User: The target is a CBS domain-containing protein from Gammaproteobacteria: MTRAGLKVRDYLTRSVITVTPETEITRAVSMLIGNDVSGLVVTDGADHVLGILTERDCIRTATQSGYFDELGGPVSDFMSAPAISVSPDDDLVEIAMRFVDSKYRRFPVVENGRLVGIICRRDVLRALLRSPWFAQPGL
The starting antibody Fv is: VH: EVQLQQSGPELVKPGASVKISCKTSGYTSTDYNMYWVKQSLGKSLEWIGGNDPYQGKITYKQFFKGKATLTVDKSSSTAYMELRSLTSEDSAVYYCAREGFRPRRVMAFWGQGTSVTVSS VL: DIVMTQSQKFMSTSVGDRVSVTCKSSQNVYKLLAWYQQKPGQSPKALIYSAKRRLSGVPDHFTGSGSGTDFTLTISNVQSADLAEYFCQQYLGEVMTFGGGTKLEIK

The predicted pose of the binder on its target:
Amino acid sequence: MTRAGLKVRDYLTRSVITVTPETEITRAVSMLIGNDVSGLVVTDGADHVLGILTERDCIRTATQSGYFDELGGPVSDFMSAPAISVSPDDDLVEIAMRFVDSKYRRFPVVENGRLVGIICRRDVLRALLRSPWFAQPGL
Amino acid sequence: EVQLQQSGPELVKPGASVKISCKTSGYTSTDYNMYWVKQSLGKSLEWIGGNDPYQGKITYKQFFKGKATLTVDKSSSTAYMELRSLTSEDSAVYYCAREGFRPRRVMAFWGQGTSVTVSS
Amino acid sequence: DIVMTQSQKFMSTSVGDRVSVTCKSSQNVYKLLAWYQQKPGQSPKALIYSAKRRLSGVPDHFTGSGSGTDFTLTISNVQSADLAEYFCQQYLGEVMTFGGGTKLEIK
């Protein structure tokens, strides 16, 4: 049996934490921690996705800059670009496999060139909990 | 010190293929992007494509799709570019280049270049 | 693709002069612009990133400026060692592109 009924649009999160390329990295780190998210979508402020800044990107910065005091700078210096994104019409099972195969914990969801949400590993797990083989009486 | 060592010059016939190697030595990480650049005699730099090993993404400029194939052998720290169906317009110096720590996507380290000559 | 234009193909100058190399992009690239120097017979060398920031080891007589679509590399107190070709490059787009280059000649 196919899982053709499970679409990203039904499990995405529409409230997305975003920054611009000019956002200072220290502010971006504060936003990651303060919002308890593992990544921020970098946009031009008009919902066009330019990249993604992850916790890993920020940690790499700290570990690689130990010889110099050039800490700080714009998000655009450190972000992953271009961002790997997904469509609201994508099959959620295929997205789950992409999470297994990549080190990213979330993907921007883009429709008609514009950011419409984010899909993360937790969203995939939420969909699995609602499936028949995960449902159990009396949890 | 990061150094990129490319394979030697190639003289080939039209229609043939070549595979250029680019070996990284010094302190390196497999997470940095590797880029390839073409420079025909007396002409500008032309970006061919890049390999992002962390995202697992390979990007090509449209013209080079089907012409160039980028691969990496992590065990030997060597990147490769294969060019196929060569014509005289492919005669150029080809560079590999690696992004730096800050910023990403700027080619901070360059190979010495590999001259490819396609003779009729 | 984002087109990068360096309208000045050649520039002649004298030691001690101040020279400006210009670069225009076909669309807003914010400050995601790098400058490269290529001396005769050598590989390119990155000089400037983020439009104005020098890479480590780059002399301070190289100054970058601009944002959006218009960018300038300024070489103050030009030295004979600055004989080279200079290229701009945008790194905003999925496909990165170079300008056509500007050859600096020293009289």
């Amino acid at each position: 049996m196919t899982r053709a009924g499970l679409k990203v649009r039904d499990y995405l999160t529409r409230s997305v934490i975003t920054v611009t390329p000019e956002t200072e990295i220290t502010r971006a780190v504060s936003m990651l921690i303060g919002n308890d998210v593992s990544g921020l979508v970098v946009t031009d402020g008009a919902d066009h996705v330019l990249g993604i800044l992850t916790e890993r990107d920020c940690i790499r910065t700290a570990t690689q800059s130990g010889y110099f005091d050039e800490l700080g700078g714009p998000v655009s210096d450190f972000m992953s670009a271009p961002a790997i994104s997904v469509s609201p019409d994508d099959d959620l099972v295929e997205i789950a496999m992409r999470f297994v195969d990549s080190k990213y914990r979330r993907f921007p969801v883009v429709e008609n060139g514009r950011l419409v949400g984010i899909i993360c590993r937790r969203d995939v797990l939420r969909a699995l909990l609602r499936s028949p083989w995960f449902a159990q009486p009396g949890l | 010190e990061v150094q990129l060592q490319q394979s030697g010059p190639e003289l080939v016939k039209p229609g043939a293929s070549v595979k250029i190697s680019c070996k990284t030595s010094g302190y390196t990480s497999t997470d940095y992007n590797m880029y390839w650049v073409k420079q025909s005699l007396g002409k500008s730099l032309e970006w061919i494509g890049g390999n992002d090993p962390y995202q697992g993404k390979i990007t090509y400029k449209q013209f080079f799709k089907g012409k160039a194939t980028l691969t990496v052998d992590k065990s030997s720290s060597t990147a490769y570019m294969e060019l196929r169906s060569l014509t005289s317009e492919d005669s150029a110096v080809y560079y590999c280049a690696r992004e730096g720590f800050r910023p990403r996507r700027v080619m901070a380290f360059w190979g010495q270049g590999t001259s490819v000559t396609v003779s009729s | 693709d984002i087109v990068m234009t360096q309208s000045q193909k050649f520039m002649s100058t004298s030691v001690g002069d101040r020279v400006s190399v210009t670069c225009k992009s076909s669309q807003n690239v914010y400050k995601l612009l790098a400058w490269y120097q290529q001396k005769p017979g050598q590989s390119p060398k990155a000089l400037i990133y983020s439009a104005k920031r020098r890479l480590s080891g780059v002399p301070d007589h190289f100054t970058g400026s601009g944002s959006g679509t218009d960018f300038t590399l300024t070489i103050s107190n030009v030295q004979s060692a600055d004989l080279a070709e200079y290229f701009c490059q945008q790194y905003l787009g999925e496909v990165m592109t170079f300008g056509g280059g500007t050859k600096l000649e020293i009289k």
What is the site?

Advisor: Numbering is sequential along each chain; H: and L: mark the antibody's heavy and light chains, and unprefixed residues are the target's. The heavy loops meet charged helical residues (Arg56, Asp57, Arg60, Asp77) and a loop patch around Ile84, Lys103 and Tyr104. The light chain reaches Leu50, Ser76 and Pro82. All structures and binding effects here are computed, not measured.

User: What is expected from asparagine in place of L:Arg53?

Advisor: Likely comparable binding, so the starting design remains the incumbent, our best so far. This CDR-L2 arginine only grazes Pro74 and Asp77, and asparagine finds no lasting contact. H:Arg104 also loses its hydrogen bond to Ser80.

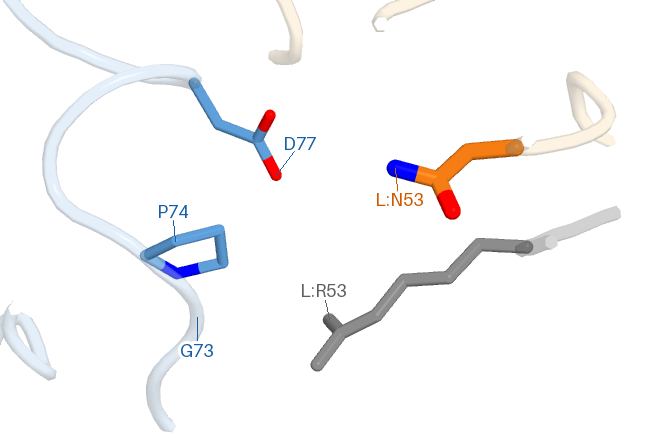
Asparagine (orange) in place of L:Arg53 (gray), with target residues Pro74 and Asp77 (blue). In every panel, a dashed line is a polar contact in that particular model; some don't hold up in repeat predictions, and the text doesn't count them.

User: Would tyrosine in place of H:Lys57 make a stronger or weaker binder?

Advisor: Stronger, by prediction, and it becomes the incumbent. The CDR-H2 lysine skims Pro82, Ala83 and Ile84, whereas tyrosine rests against Ile84, whose hydrocarbon plausibly suits a ring. L:Arg53 gains a salt bridge to Asp77, while H:Tyr54 loses packing with Tyr104 and H:Gln55 with Ile84.

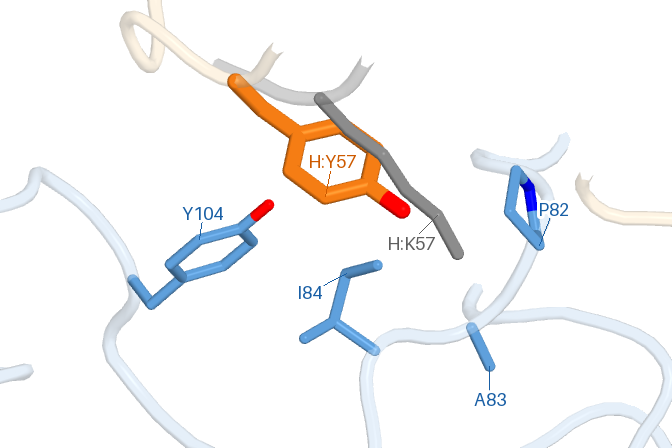
Tyrosine in place of H:Lys57, with Pro82, Ala83 and Ile84.

User: Would glutamine in place of H:Asp31, plus tryptophan in place of H:Arg105, improve our hit?

Advisor: No, a large predicted setback. The CDR-H1 aspartate forms salt bridges with Arg56 and Arg60, and the CDR-H3 arginine lies against Ala81, hydrogen-bonding its backbone. The variant cannot be placed reliably on the target. Lost charge pairing or added bulk could be responsible; this step cannot separate them.

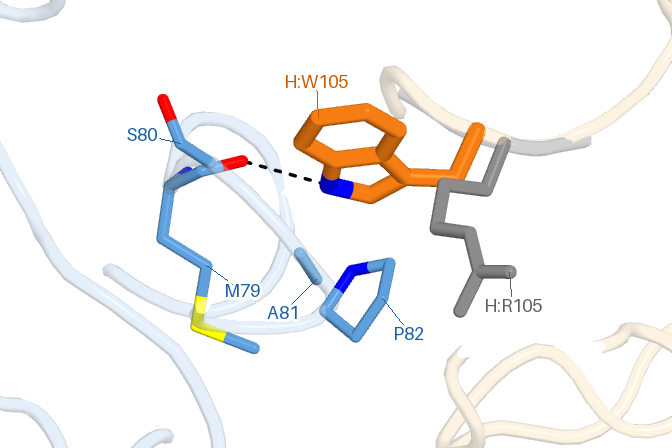
Tryptophan in place of H:Arg105, with Ser80, Ala81 and Pro82.

User: Report the expected outcome of tyrosine in place of H:Gln55.

Advisor: Likely improved, and carried forward. Both residues lean on Lys103 and Tyr104 from CDR-H2. Glutamine's hydrogen bond to the Tyr104 backbone goes, as does H:Tyr32's contact with Arg60, but the broader aromatic surface may more than compensate.

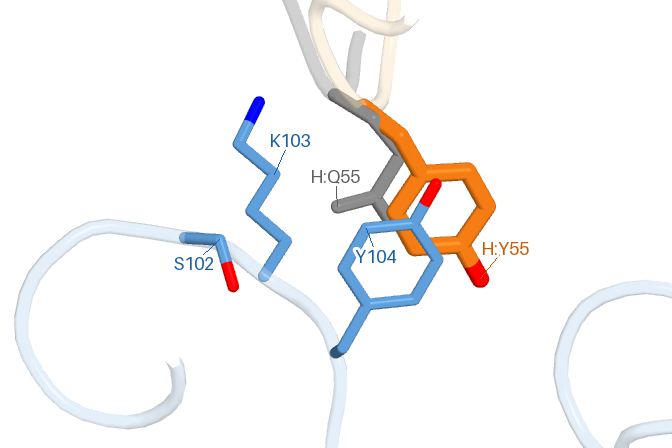
Tyrosine in place of H:Gln55, with Lys103 and Tyr104.

User: Stronger or weaker with methionine in place of H:Phe101?

Advisor: Neither; modelled binding is comparable, and the incumbent stays. The CDR-H3 ring covers Thr61, Gln64 and Ser65. Methionine keeps only Gln64, while H:Tyr32 regains Arg60, so the ring seems dispensable.

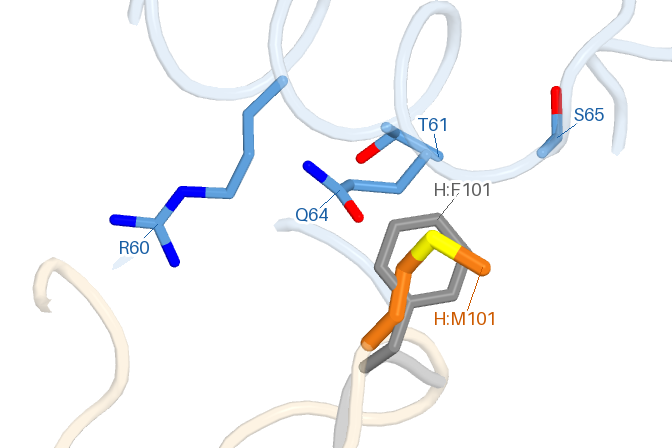
Methionine in place of H:Phe101, with Thr61, Gln64 and Ser65.

User: Would leucine in place of H:Arg105 be an improvement?

Advisor: No, a computed setback. Both side chains meet Ala81. H:Pro103 loses its packing against Asp77, although H:Arg104 picks up Arg60 and L:Arg53 picks up Pro74. Arginine may help seat CDR-H3, but the contacts leave the cause unclear.

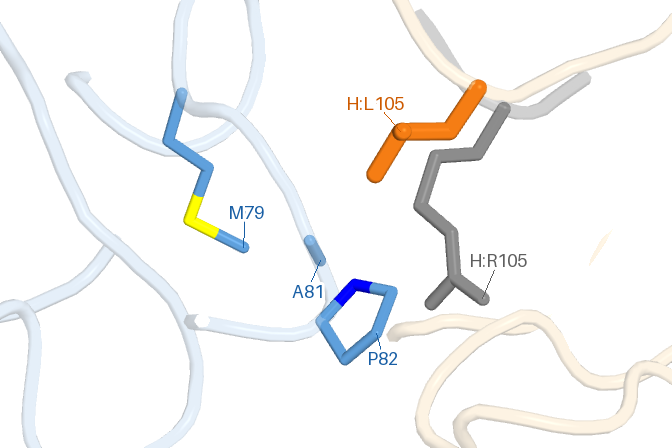
Leucine in place of H:Arg105, with Met79, Ala81 and Pro82.

User: What is expected from proline in place of H:Phe101 together with alanine in place of L:Leu32?

Advisor: Likely improved binding, and both mutations join the incumbent. Proline retains only Gln64, and the CDR-L1 alanine brushes Ser76 as leucine does. The antibody shifts, bringing H:Tyr57 against Pro82, H:Arg104 against Arg60 and L:Tyr30 against Pro21. H:Arg102 gives up its packing and salt bridge with Asp77, and L:Tyr30 its hydrogen bond to Asp44. A stiffer loop or reduced bulk may allow this fit, but neither mutation can be credited alone.

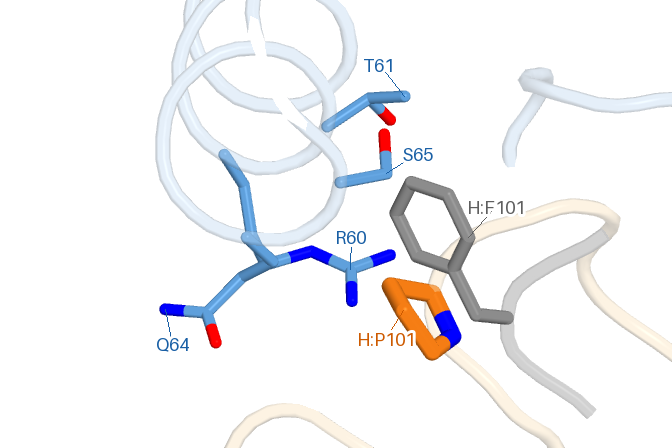
Proline in place of H:Phe101, with Thr61, Gln64 and Ser65.

User: Would serine in place of L:Arg53 strengthen or weaken binding?

Advisor: Neither, as modelled, so arginine stays. It now hydrogen-bonds to the Gly72 backbone, while serine holds no stable contact. That bond appears to add little.

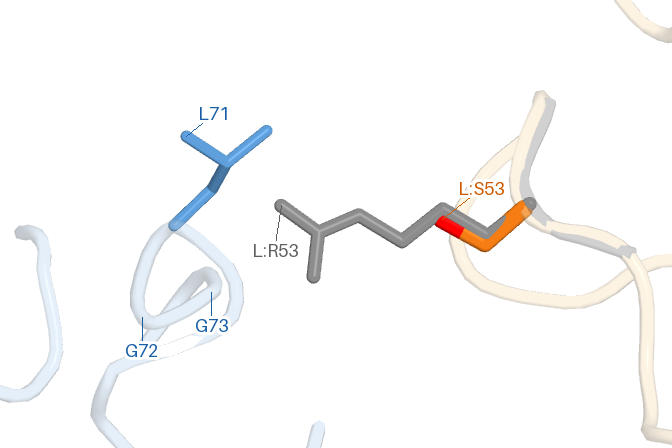
Serine in place of L:Arg53, with Leu71, Gly72 and Gly73.

User: Would glutamate in place of H:Tyr55 improve on the incumbent?

Advisor: No, a setback is predicted. Glutamate keeps Tyr104 but loses Lys103, forming no salt bridge despite their opposite charges. H:Asp31 gains a salt bridge to Arg60, while H:Tyr32's bond to Gln64 and H:Arg104's packing with Arg60 disappear. This patch seems to reward surface coverage over charge.

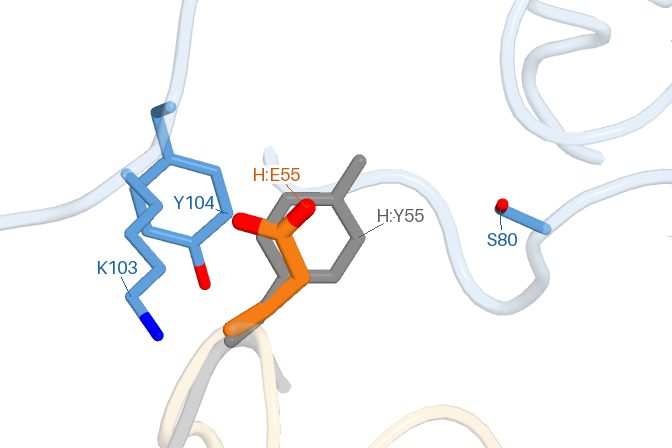
Glutamate in place of H:Tyr55, with Lys103 and Tyr104.

User: Give the expected outcome of histidine in place of H:Pro101.

Advisor: Likely comparable, so proline remains. Histidine keeps Gln64 and adds Arg60, including a hydrogen bond to its backbone. Losing the bonds from H:Tyr32 to Gln64 and L:Arg53 to Gly72 may offset that gain.

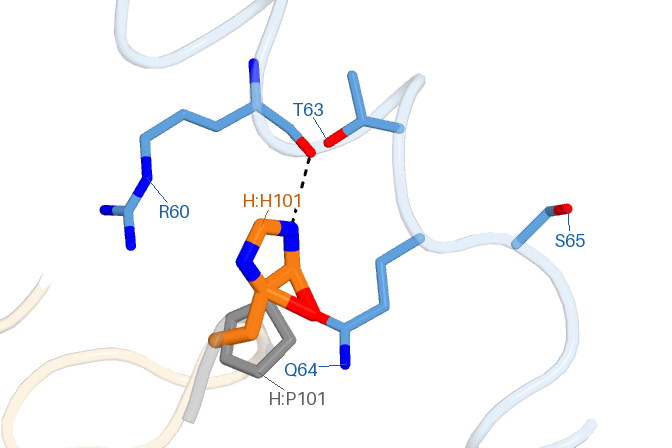
Histidine in place of H:Pro101, with Arg60 and Gln64.

User: With alanine in place of H:Tyr54, is the binder stronger or weaker?

Advisor: Weaker, in the prediction. This CDR-H2 ring lies against Arg56 and Lys103, whereas alanine scarcely reaches Lys103; H:Arg104 also loses packing with Arg60. A methyl group is probably too small to cover these long side chains.

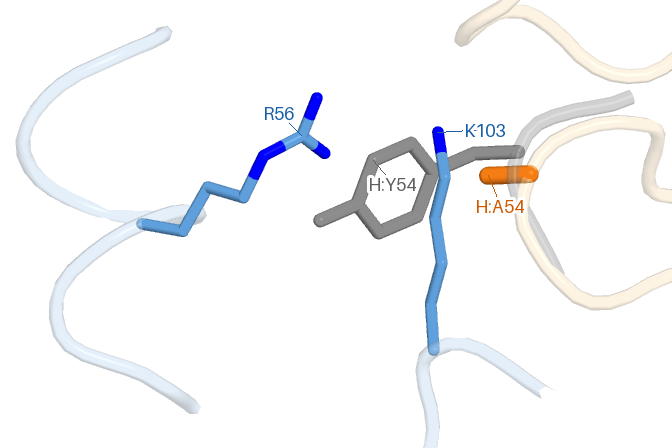
Alanine in place of H:Tyr54, with Arg56 and Lys103.

User: Would tryptophan in place of H:Tyr32 improve our hit?

Advisor: No, the computed change is lateral, and tyrosine stays. From CDR-H1 it contacts Arg60 and Gln64, hydrogen-bonding the latter. Tryptophan keeps only Arg60, which H:Arg104 stops packing against. The Gln64 bond looks nonessential.

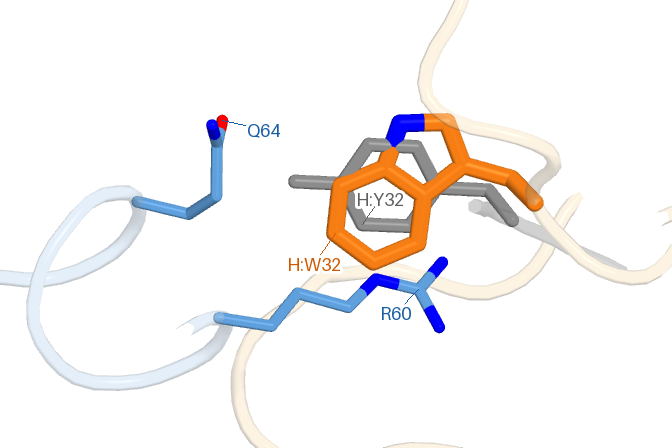
Tryptophan in place of H:Tyr32, with Arg60 and Gln64.

User: What is expected from phenylalanine in place of L:Leu92?

Advisor: Likely severely impaired binding. Both residues meet Pro21 and Leu50 from CDR-L3, so the contacts do not explain the drop. The larger, rigid ring may fit poorly.

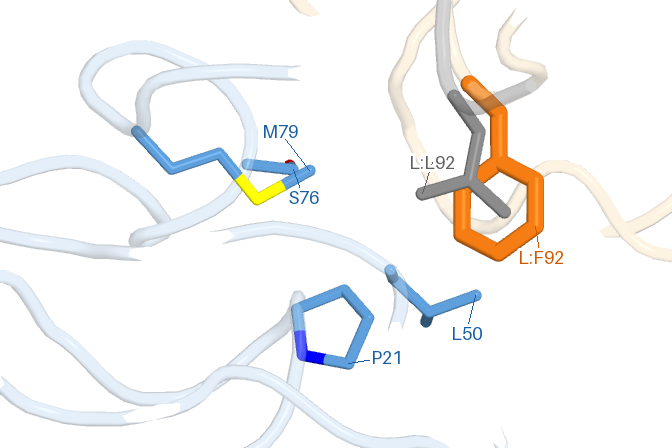
Phenylalanine in place of L:Leu92, with Pro21 and Leu50.

User: Stronger or weaker with phenylalanine in place of H:Tyr54?

Advisor: Neither; predicted binding is similar, and the incumbent stands. Phenylalanine preserves the contacts with Arg56 and Lys103. Together with the alanine step, this suggests that the ring matters and the hydroxyl is optional.

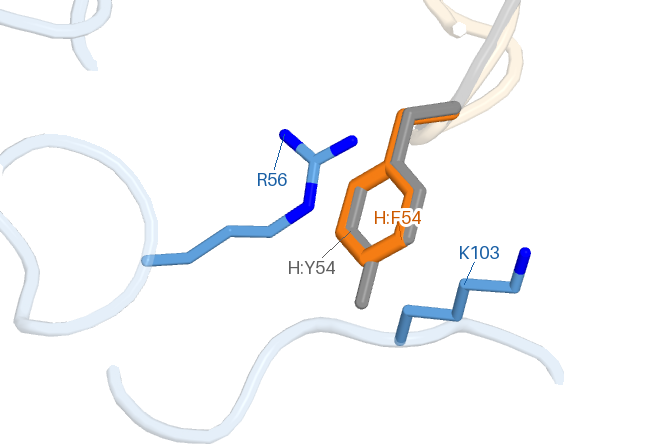
Phenylalanine in place of H:Tyr54, with Arg56 and Lys103.

User: Would phenylalanine in place of H:Tyr27 be an improvement?

Advisor: No, it is modelled as a sideways move and is not kept. This CDR-H1 tyrosine only grazes Gln64, and phenylalanine makes no persistent contact, so little seems to be at stake.

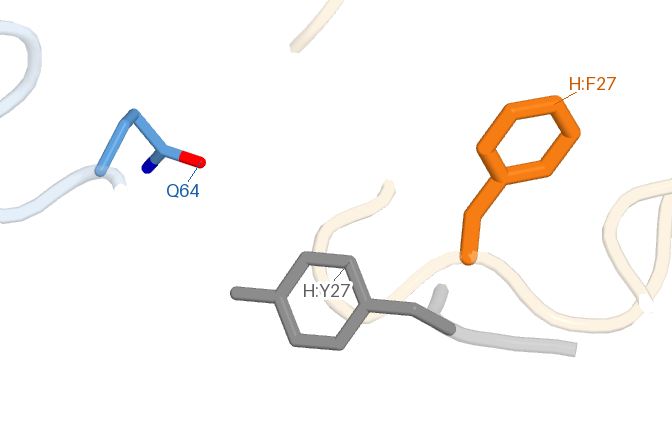
Phenylalanine in place of H:Tyr27, with Gln64.

User: Report the expected outcome of valine in place of L:Leu92.

Advisor: Likely comparable, so leucine stays. Valine keeps Pro21 but loses Leu50, and H:Arg104 loses packing with Arg60. The position apparently tolerates shrinking better than enlargement.

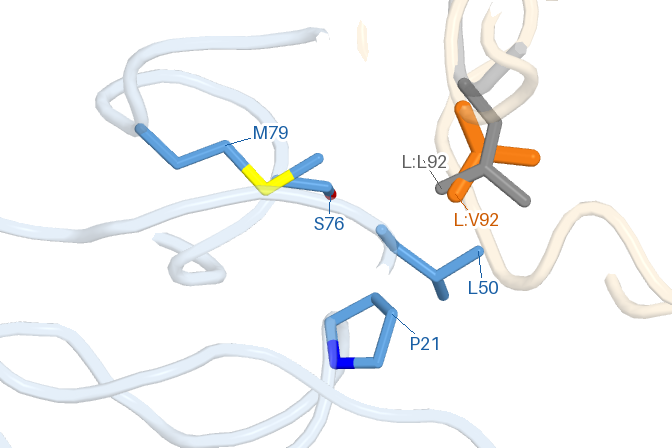
Valine in place of L:Leu92, with Pro21 and Leu50.

User: Would lysine in place of L:Tyr49 make a stronger or weaker binder?

Advisor: Weaker, as computed. This framework tyrosine lightly touches Asp77. Lysine forms a salt bridge with Glu70, but H:Arg104 loses Phe78 and L:Arg53 loses its bond to Gly72. Tyrosine may support the neighboring loops in a way the new charge pair cannot.

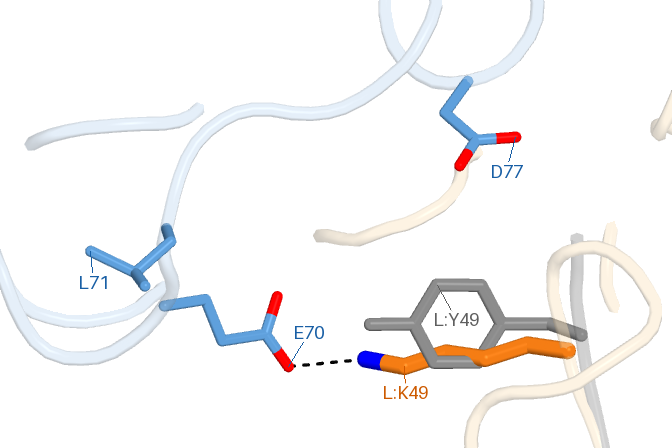
Lysine in place of L:Tyr49, with Glu70 and Asp77.

User: Which design is best overall, and what does this target want?

Advisor: The best design is: VH: EVQLQQSGPELVKPGASVKISCKTSGYTSTDYNMYWVKQSLGKSLEWIGGNDPYYGYITYKQFFKGKATLTVDKSSSTAYMELRSLTSEDSAVYYCAREGPRPRRVMAFWGQGTSVTVSS VL: DIVMTQSQKFMSTSVGDRVSVTCKSSQNVYKALAWYQQKPGQSPKALIYSAKRRLSGVPDHFTGSGSGTDFTLTISNVQSADLAEYFCQQYLGEVMTFGGGTKLEIK

It carries H:Tyr55, H:Tyr57, H:Pro101 and L:Ala32, and is predicted to bind far better than the start, with a confidently modelled interface.

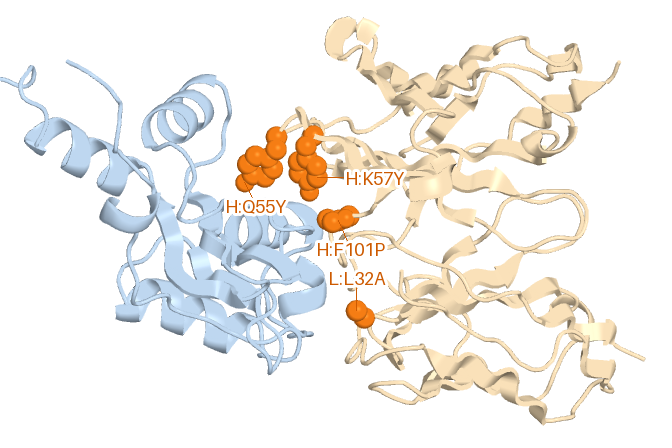
The final complex, with the target pale blue, the binder pale orange and changed side chains as orange spheres.

The predictions favor an aromatic CDR-H2: tyrosine or phenylalanine at H:54 against Arg56 and Lys103, H:Tyr55 against Lys103 and Tyr104, and H:Tyr57 against Pro82 and Ile84. They also favor arginine at H:105, beside Ala81, and a modest aliphatic residue at L:92, beside Pro21.

On the helices, the modelled interface pairs H:Asp31 with Arg56 and H:Arg104 with Asp57, while L:Ser50 and L:Tyr91 hydrogen-bond to Asp77, though no step isolates these contributions. H:101 accepts varied side chains, and L:53 tolerates smaller polar ones.

The predictions argue against alanine at H:54, glutamate at H:55, leucine at H:105 and lysine at L:49, and most strongly against phenylalanine at L:92 or glutamine at H:31 combined with tryptophan at H:105.